# Side-chain chemistry at a minibinder interface with a Rap1a-domain protein

The target site poses a mixed chemical problem. Its helices display leucine, methionine and small polar residues, while the adjoining loops carry arginines, a glutamate, a tyrosine and exposed backbone groups. A binder has to cover nonpolar surface while accommodating the charges and hydrogen-bonding groups around it.

The target is a Rap1a immunity protein domain-containing protein from Pseudomonadota, and the binder is an 83-residue miniprotein that meets it with three strands. All structures and outcomes here are computer predictions, with binding judged from the modelled interface rather than measured.

Target sequence: MRMLSFGPGLALALLTFGAACQAMSIRELRTLEANEKDGKLYANYYLVGVVEGLREAGDMAQRAGQKPPFCINGRRLEPAMARSLYQTELTRNADSYEADMPVQLVISAALRNSYRCAP

Starting binder sequence: DSDADVALIVAKFEEDGETKYFILVSIETKDGKRLQMDDVLKSIEEAKKYAEEVKKKAKEVLSEKDYKKFVKQLNKKLKKVEQ

A model of the two together, with the target as the first chain:
Amino acid sequence: MRMLSFGPGLALALLTFGAACQAMSIRELRTLEANEKDGKLYANYYLVGVVEGLREAGDMAQRAGQKPPFCINGRRLEPAMARSLYQTELTRNADSYEADMPVQLVISAALRNSYRCAP
Amino acid sequence: DSDADVALIVAKFEEDGETKYFILVSIETKDGKRLQMDDVLKSIEEAKKYAEEVKKKAKEVLSEKDYKKFVKQLNKKLKKVEQ
């Protein structure tokens, strides 16, 4: 007659919290910029961190003898430069992006399209 | 109907209390011609000078049609950051 579903309710809550731990989305970055004190500063530093992570991954591939996906010729990217790359990609290829997509997807494409390697 | 894949950035930003400008151009044409240029400039005058070098190099790789479109976009972006 009566079934105590203690476990299913707890599992649903955990699944909901797990979904919130995904990488920052386009929408979430925009919300951070709009709604938080110093949100634009934090967003810009997040973007440069993503760029630096992708740069290190490319450097590792190159050390392993693989062609890197983009070539930044020793230029250090300041936070505002990373934002410019991000926003340019979103504008240029707007039809390819939805607001729930992760920010690193946009940055990865921005780097491939803006810092092409020599053949 | 473009023969080229073009990425163009012109941005103004502040660093250590100084205004700076970021210009990047990346062009790859269907017939294999390429241009890759980027720099950080310390003034709008230097940014405009660099933009003239970008136009000169872009003319060497782009068709006349694509070049005219490119120059229009570059000039528009320069005006926006000058304001």
């Amino acid at each position: 007659m009566r079934m105590l579903s203690f476990g299913p309710g707890l599992a649903l809550a955990l699944l909901t919290f797990g979904a919130a731990c995904q990488a920052m989305s386009i929408r979430e970055l925009r919300t951070l910029e709009a709604n938080e004190k110093d949100g634009k500063l934090y967003a810009n530093y997040y973007l440069v961190g993503v760029v630096e992570g992708l740069r290190e991954a490319g450097d590792m591939a190159q050390r392993a003898g693989q062609k890197p996906p983009f070539c930044i010729n020793g230029r250090r990217l300041e936070p505002a430069m990373a934002r410019s790359l991000y926003q340019t990609e979103l504008t240029r290829n707007a039809d390819s992006y939805e607001a729930d997509m992760p920010v690193q997807l946009v940055i990865s494409a921005a780097l491939r399209n803006s810092y092409r390697c020599a053949p | 109907d473009s023969d080229a894949d073009v990425a163009l950035i012109v941005a103004k930003f502040e660093e250590d209390g100084e205004t700076k400008y970021f210009i990047l151009v990346s062009i790859e044409t269907k017939d294999g011609k390429r241009l890759q240029m980027d720099d950080v400039l310390k003034s709008i005058e230097e940014a405009k000078k660099y933009a003239e070098e970008v136009k000169k190099k872009a003319k060497e790789v782009l068709s006349e049609k694509d070049y005219k479109k490119f120059v229009k976009q570059l000039n528009k972006k320069l005006k926006k950051v000058e304001q």

Each trial makes one substitution in the baseline, the best design up to that point, and is compared with it.

## Strand 3 and the target's loops

Trial 1 makes the substitution D38K, and predicted binding is far weaker. In the starting design, binder D38 lies against target R75 and Y115. It forms a salt bridge and a backbone hydrogen bond with the arginine, and a hydrogen bond with the tyrosine. With lysine, the complex has no reliably predicted arrangement, so the new contacts cannot be read. A likely cause is that the charge reversal replaces attraction to R75 with repulsion.

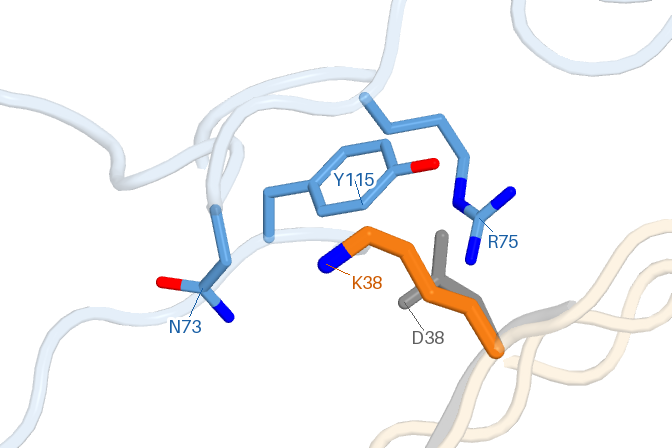
D38K, overlaid on the baseline pose near target N73, R75 and Y115, with the old side chain in gray, the new one in orange and target residues in blue. In every panel, a dashed line is a polar contact in that particular model; the discussion ignores those that don't recur across predictions.

Trial 2 tests D38E, which scores below the baseline. Glutamate still rests against target R75 and keeps the salt bridge, but the backbone hydrogen bond to R75 and the contacts with Y115 disappear. Nearby, binder Q36 loses its hydrogen bond to the backbone of target R116. Negative charge alone therefore seems insufficient: the extra methylene probably moves the carboxylate away from a position where it can serve both R75 and Y115. D38 stays.

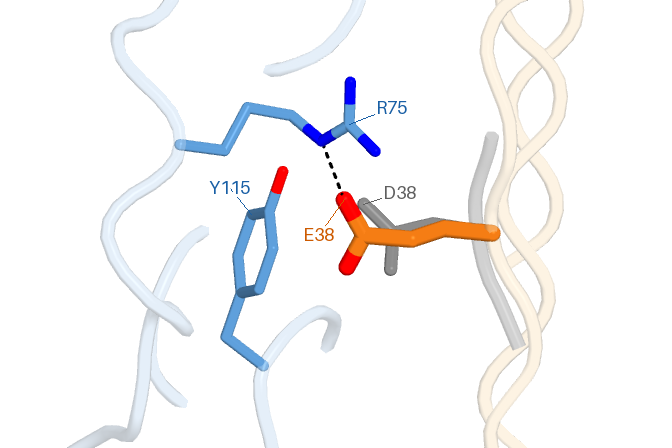
D38E beside target R75 and Y115.

## Strand 2 and the surface around target Y115

In trial 3, L24K brings a large predicted loss. Binder L24 sits against target S114 and Y115, where its branched hydrocarbon can shield the tyrosine ring from water. The lysine variant cannot be placed on the target with any confidence. Partly burying a charge is costly without a compensating partner, and the arginines in the target's loops may make a positive one especially unwelcome. The baseline keeps leucine.

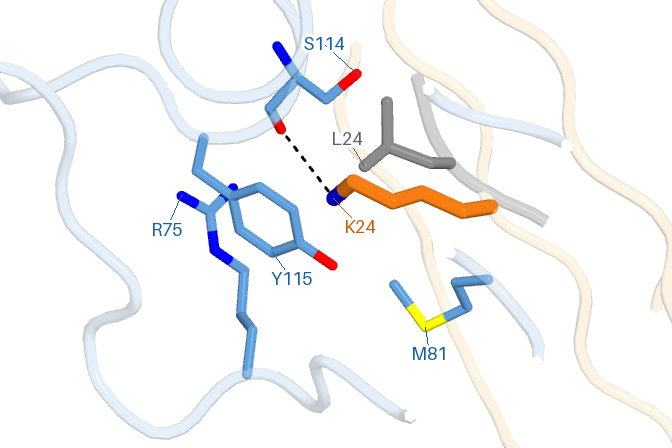
L24K with target R75, M81, S114 and Y115.

Trial 4 introduces F22W, and the variant is expected to be a stronger binder. The original phenylalanine contacts only target M81, whereas tryptophan also reaches L77, L85 and Y115. The larger ring system appears to fill more of the nonpolar patch between the target's helix and loops. Binder I9 loses contact with target S84, and binder V40 with M81, but the wider coverage seems to outweigh these changes. F22W is carried forward.

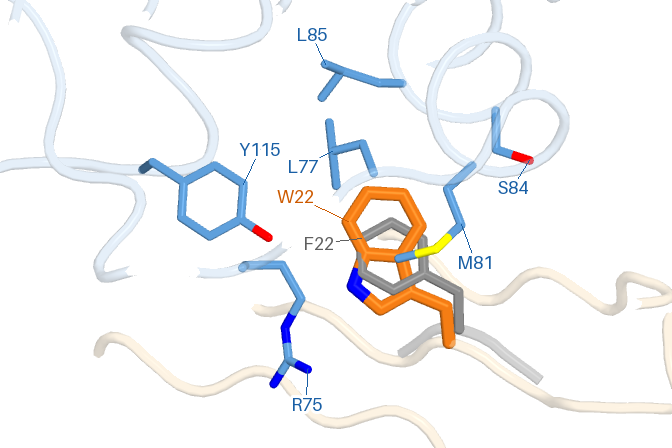
F22W among target R75, L77, M81, S84, L85 and Y115.

Trial 5 changes the same position with W22D, which ranks far worse. The tryptophan's contacts with target L77, M81, L85 and Y115 give way to a complex with no dependable pose. Aspartate is too short to cover this patch, and its charge would be poorly solvated there. The order of tryptophan, then phenylalanine, then aspartate is consistent with a site that rewards nonpolar bulk. W22 remains.

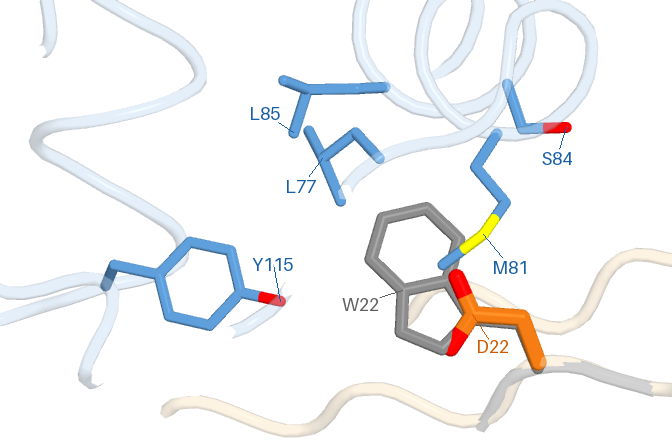
W22D, overlaid on the baseline pose near target L77, M81, S84, L85 and Y115.

With S26E in trial 6, predicted binding is much weaker. Binder S26 lies against target S114 and hydrogen-bonds to R116. Glutamate touches both residues, but it loses the hydrogen bond and forms no salt bridge in return. Binder W22 also separates from target Y115, and binder Q36 loses its bond to the R116 backbone. The longer side chain may crowd a closely fitted spot and disturb its neighbours. An acid placed beside an arginine is not necessarily able to pair with it, and serine is retained.

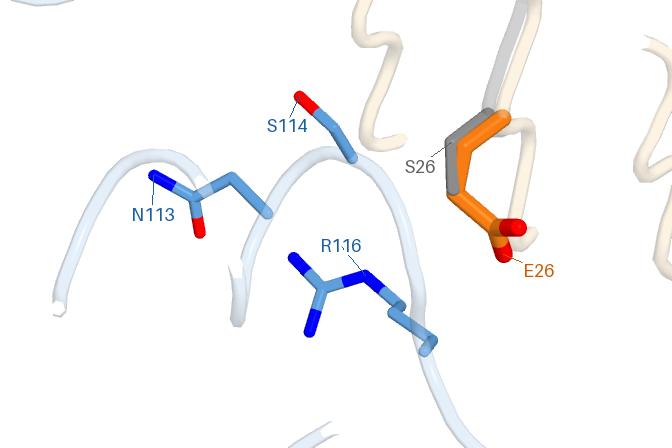
S26E next to target N113, S114 and R116.

## Strand 1 along the target's helices

Trial 7 makes the substitution A7F and yields a predicted gain. Binder A7 only grazes target R92, N113 and S114. Phenylalanine settles against these residues and extends to L85, T88, E89 and A110, spanning helical surface that alanine leaves largely uncovered. Several of these partners are polar or charged, but the hydrocarbon portions of their side chains can still support an aromatic ring.

Elsewhere, binder I9 regains contact with target S84, and binder S26 adds a hydrogen bond to the N113 backbone, while binder W22 loses contact with L85. Filling the space beside position 7 is the likeliest source of the gain. A7F joins F22W in the baseline.

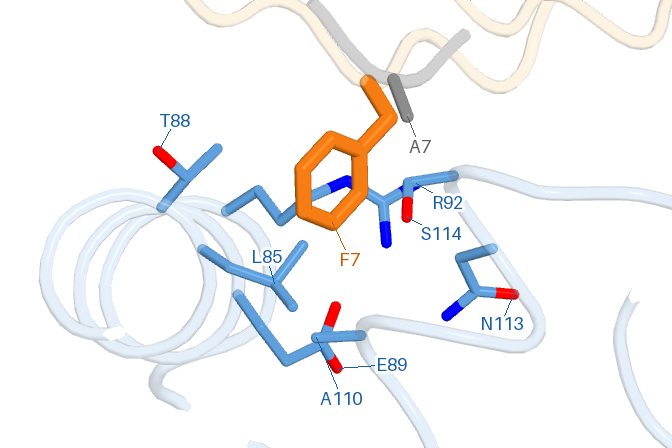
A7F with target L85, T88, E89, R92, A110, N113 and S114.

Trial 8 tests E15Y, which scores far below the baseline. Binder E15 rests against target E78, bringing two negative charges close together. Tyrosine removes that pairing and keeps the contact. The variant also adds contacts from binder F13 to target A80 and from binder W22 to target S84, along with a backbone hydrogen bond between binder D38 and target R75. These changes do not explain the loss. Relieving an apparent repulsion is no guarantee of a better prediction, and E15 stays.

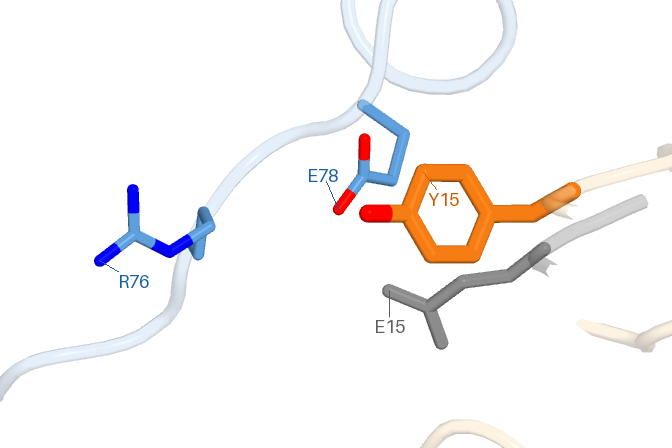
E15Y near target R76 and E78.

## The binder's helices and the interface margins

In trial 9, K80E leaves predicted binding essentially unchanged. Binder K80 is in the second helix, and neither lysine nor glutamate makes a persistent contact with the target. In contrast to position 38, this position tolerates a charge reversal, presumably because it has no partner across the interface. The substitution is not kept.

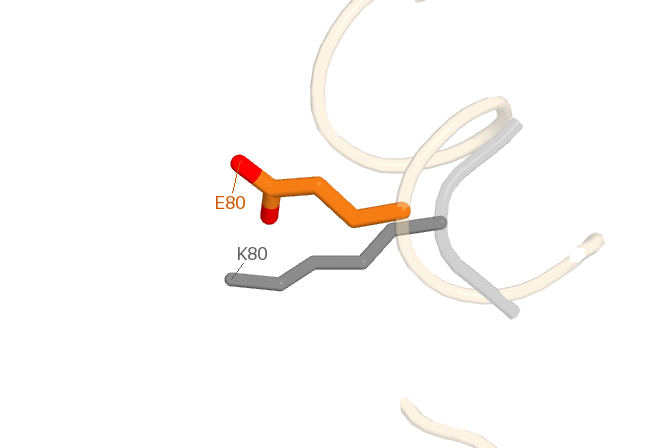
K80E, with no target residue close enough to be drawn.

Trial 10 introduces L8E, which ranks about level with the baseline. Binder position 8 only brushes target T88, whether it holds leucine or glutamate. Neighbouring side chains in a strand usually point to opposite faces, so this one probably points away from the surface engaged by binder F7 and I9. Leucine is retained.

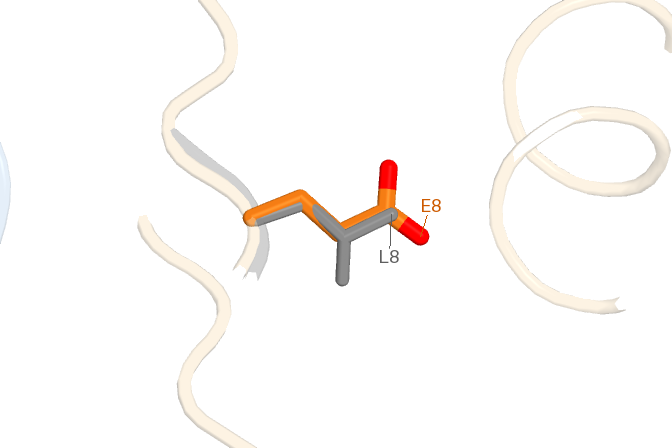
L8E, with no target residue within drawing range.

For E60K in trial 11, there is no appreciable predicted gain or loss. Binder E60 belongs to the first helix and has no lasting contact with the target, and the same is true of the lysine. This reversal, opposite in direction to K80E, again suggests that a single charge away from the interface has little influence. The baseline is unchanged.

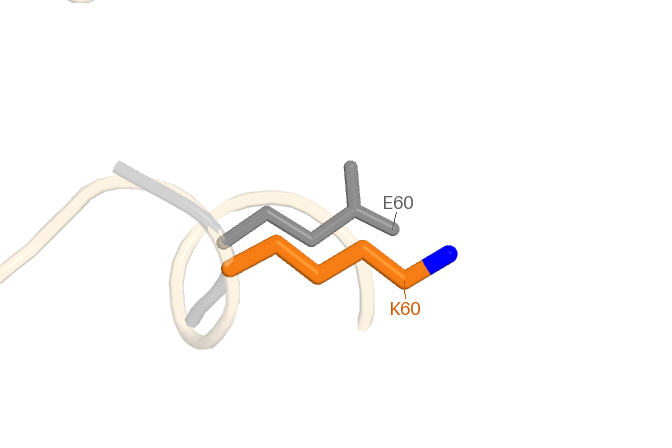
E60K, with no target residue near enough to appear.

## Polar contacts with the target's arginines and loop backbone

Trial 12 makes the substitution E28A, and the variant scores about the same as the baseline. Binder E28, on strand 2, lies against target R116 and forms a salt bridge with it. Alanine keeps the contact without the charge pair, while binder W22 regains contact with target L85. The bridge seems dispensable, perhaps because water competes for it or because binder D5 and S26 also engage R116. With no gain to carry forward, E28 remains.

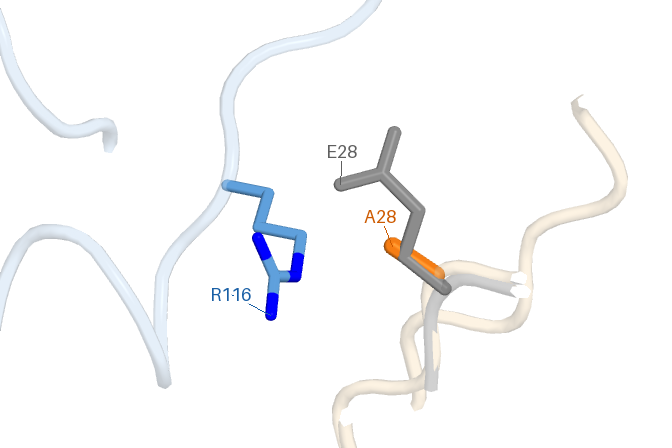
E28A beside target R116.

In trial 13, V6Q leaves the ranking much as it was. Binder V6, on strand 1, makes a backbone hydrogen bond with target R92, and glutamine preserves it. A bond made through the main chain can survive a change of side chain, which plausibly accounts for the tolerance. The substitution is not adopted.

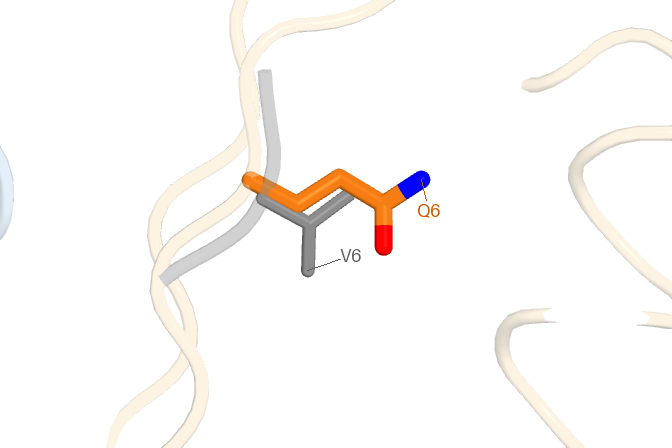
V6Q, with no target residue close enough to be shown.

Trial 14 tests V6P, which is expected to bind about as well as the baseline. Proline loses the backbone hydrogen bond and makes only marginal contact with target R92. The adjacent binder D5 gains a backbone hydrogen bond to R92, although it gives up its salt bridge with target R116. This end of the strand appears able to rearrange and exchange one polar contact for another. Valine stays.

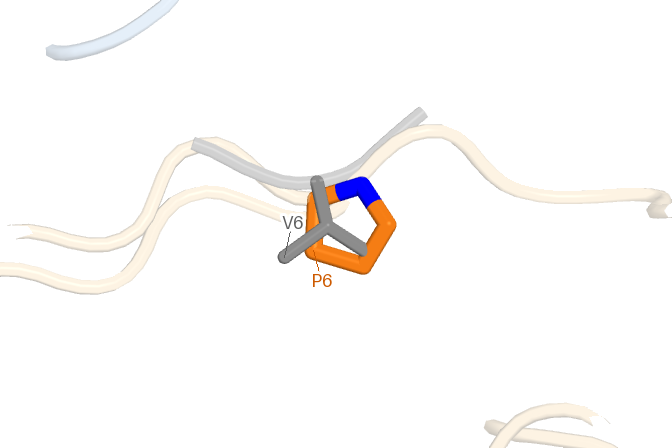
V6P, with no target residue in drawing range.

Trial 15 introduces Q36D, and the predicted loss is large. Binder Q36, on strand 3, hydrogen-bonds to the backbone of target S114 and R116. Aspartate makes neither bond and only skims R75. It is shorter than glutamine and lacks the amide's hydrogen-bond donor, so it is probably unable to reach or satisfy the same backbone groups.

The change also spreads across the interface. Binder F7, I9 and F13 lose contact with target L85, S84 and E78, respectively, while binder F13 gains target A80 and binder W22 gains S84 and L85. This redistribution suggests that Q36 helps set the binder's position, and it is retained.

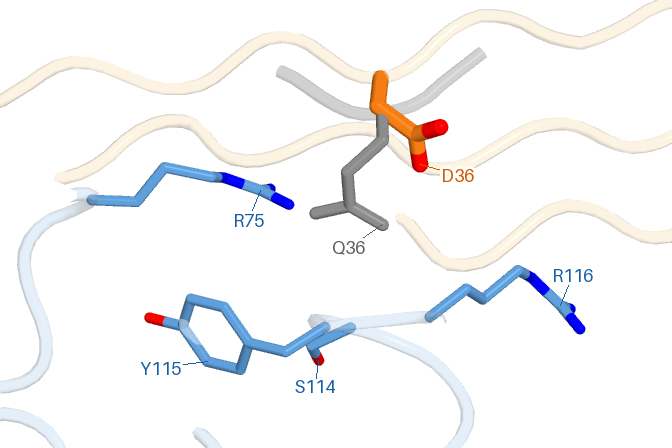
Q36D with target R75, S114, Y115 and R116.

In trial 16, D38S ranks worse than the baseline. Here binder D38 forms its salt bridge with target R75 and both touches and hydrogen-bonds to Y115. Serine maintains no stable target contact, and binder W22 also loses Y115. Binder E15 picks up a salt bridge with R75, apparently without making up the difference. Together with the lysine and glutamate variants, this points to a preference for both the charge and the length of aspartate, so D38 stays.

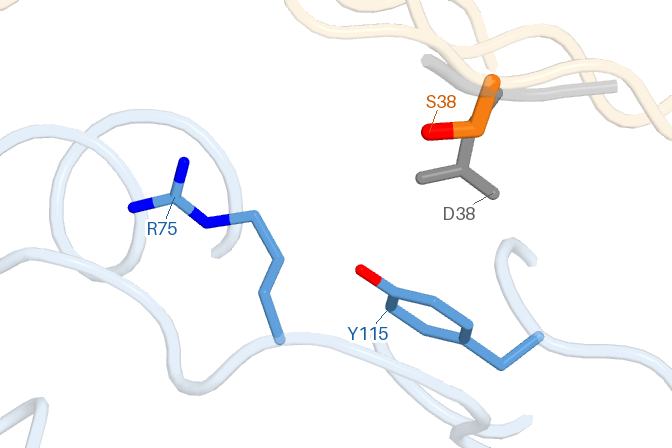
D38S near target R75 and Y115.

## The resulting design

The best design is A7F/F22W. It ranks far better than the starting binder, and its interface is predicted with confidence.

Final binder sequence: DSDADVFLIVAKFEEDGETKYWILVSIETKDGKRLQMDDVLKSIEEAKKYAEEVKKKAKEVLSEKDYKKFVKQLNKKLKKVEQ

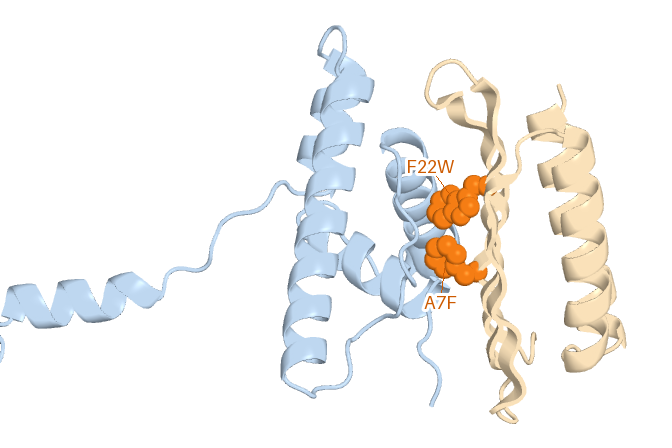
The final complex, with the target in pale blue, the binder in pale orange and the side chains changed by A7F/F22W as orange spheres.

## What this target wants from a binder

The predictions favor large aromatic side chains at binder positions 7 and 22. Phenylalanine at 7 covers the helical surface between target L85, R92 and A110, and tryptophan at 22 covers L77, M81 and Y115. Nonpolar L24 continues this coverage over target S114 and Y115. Binder I9 and F13 also lie along the target helix, although their contributions are untested.

At the target's loops, the predictions favor polar groups of the appropriate length: a small serine at binder position 26 beside N113, S114 and R116, glutamine at 36 for the backbone of S114 and R116, and aspartate at 38 for R75 and Y115. Glutamate is preferred to tyrosine at binder position 15, for reasons the contacts leave unresolved. Binder positions 6, 8, 28, 60 and 80 tolerate the substitutions tried.

The changes to avoid, according to these predictions, are charges in the nonpolar contacts at 22 and 24, a positive charge facing target R75, and acids that displace well-fitted hydrogen bonds at 26 and 36. Even on this arginine-rich surface, a negative charge appears useful only where its geometry suits the target.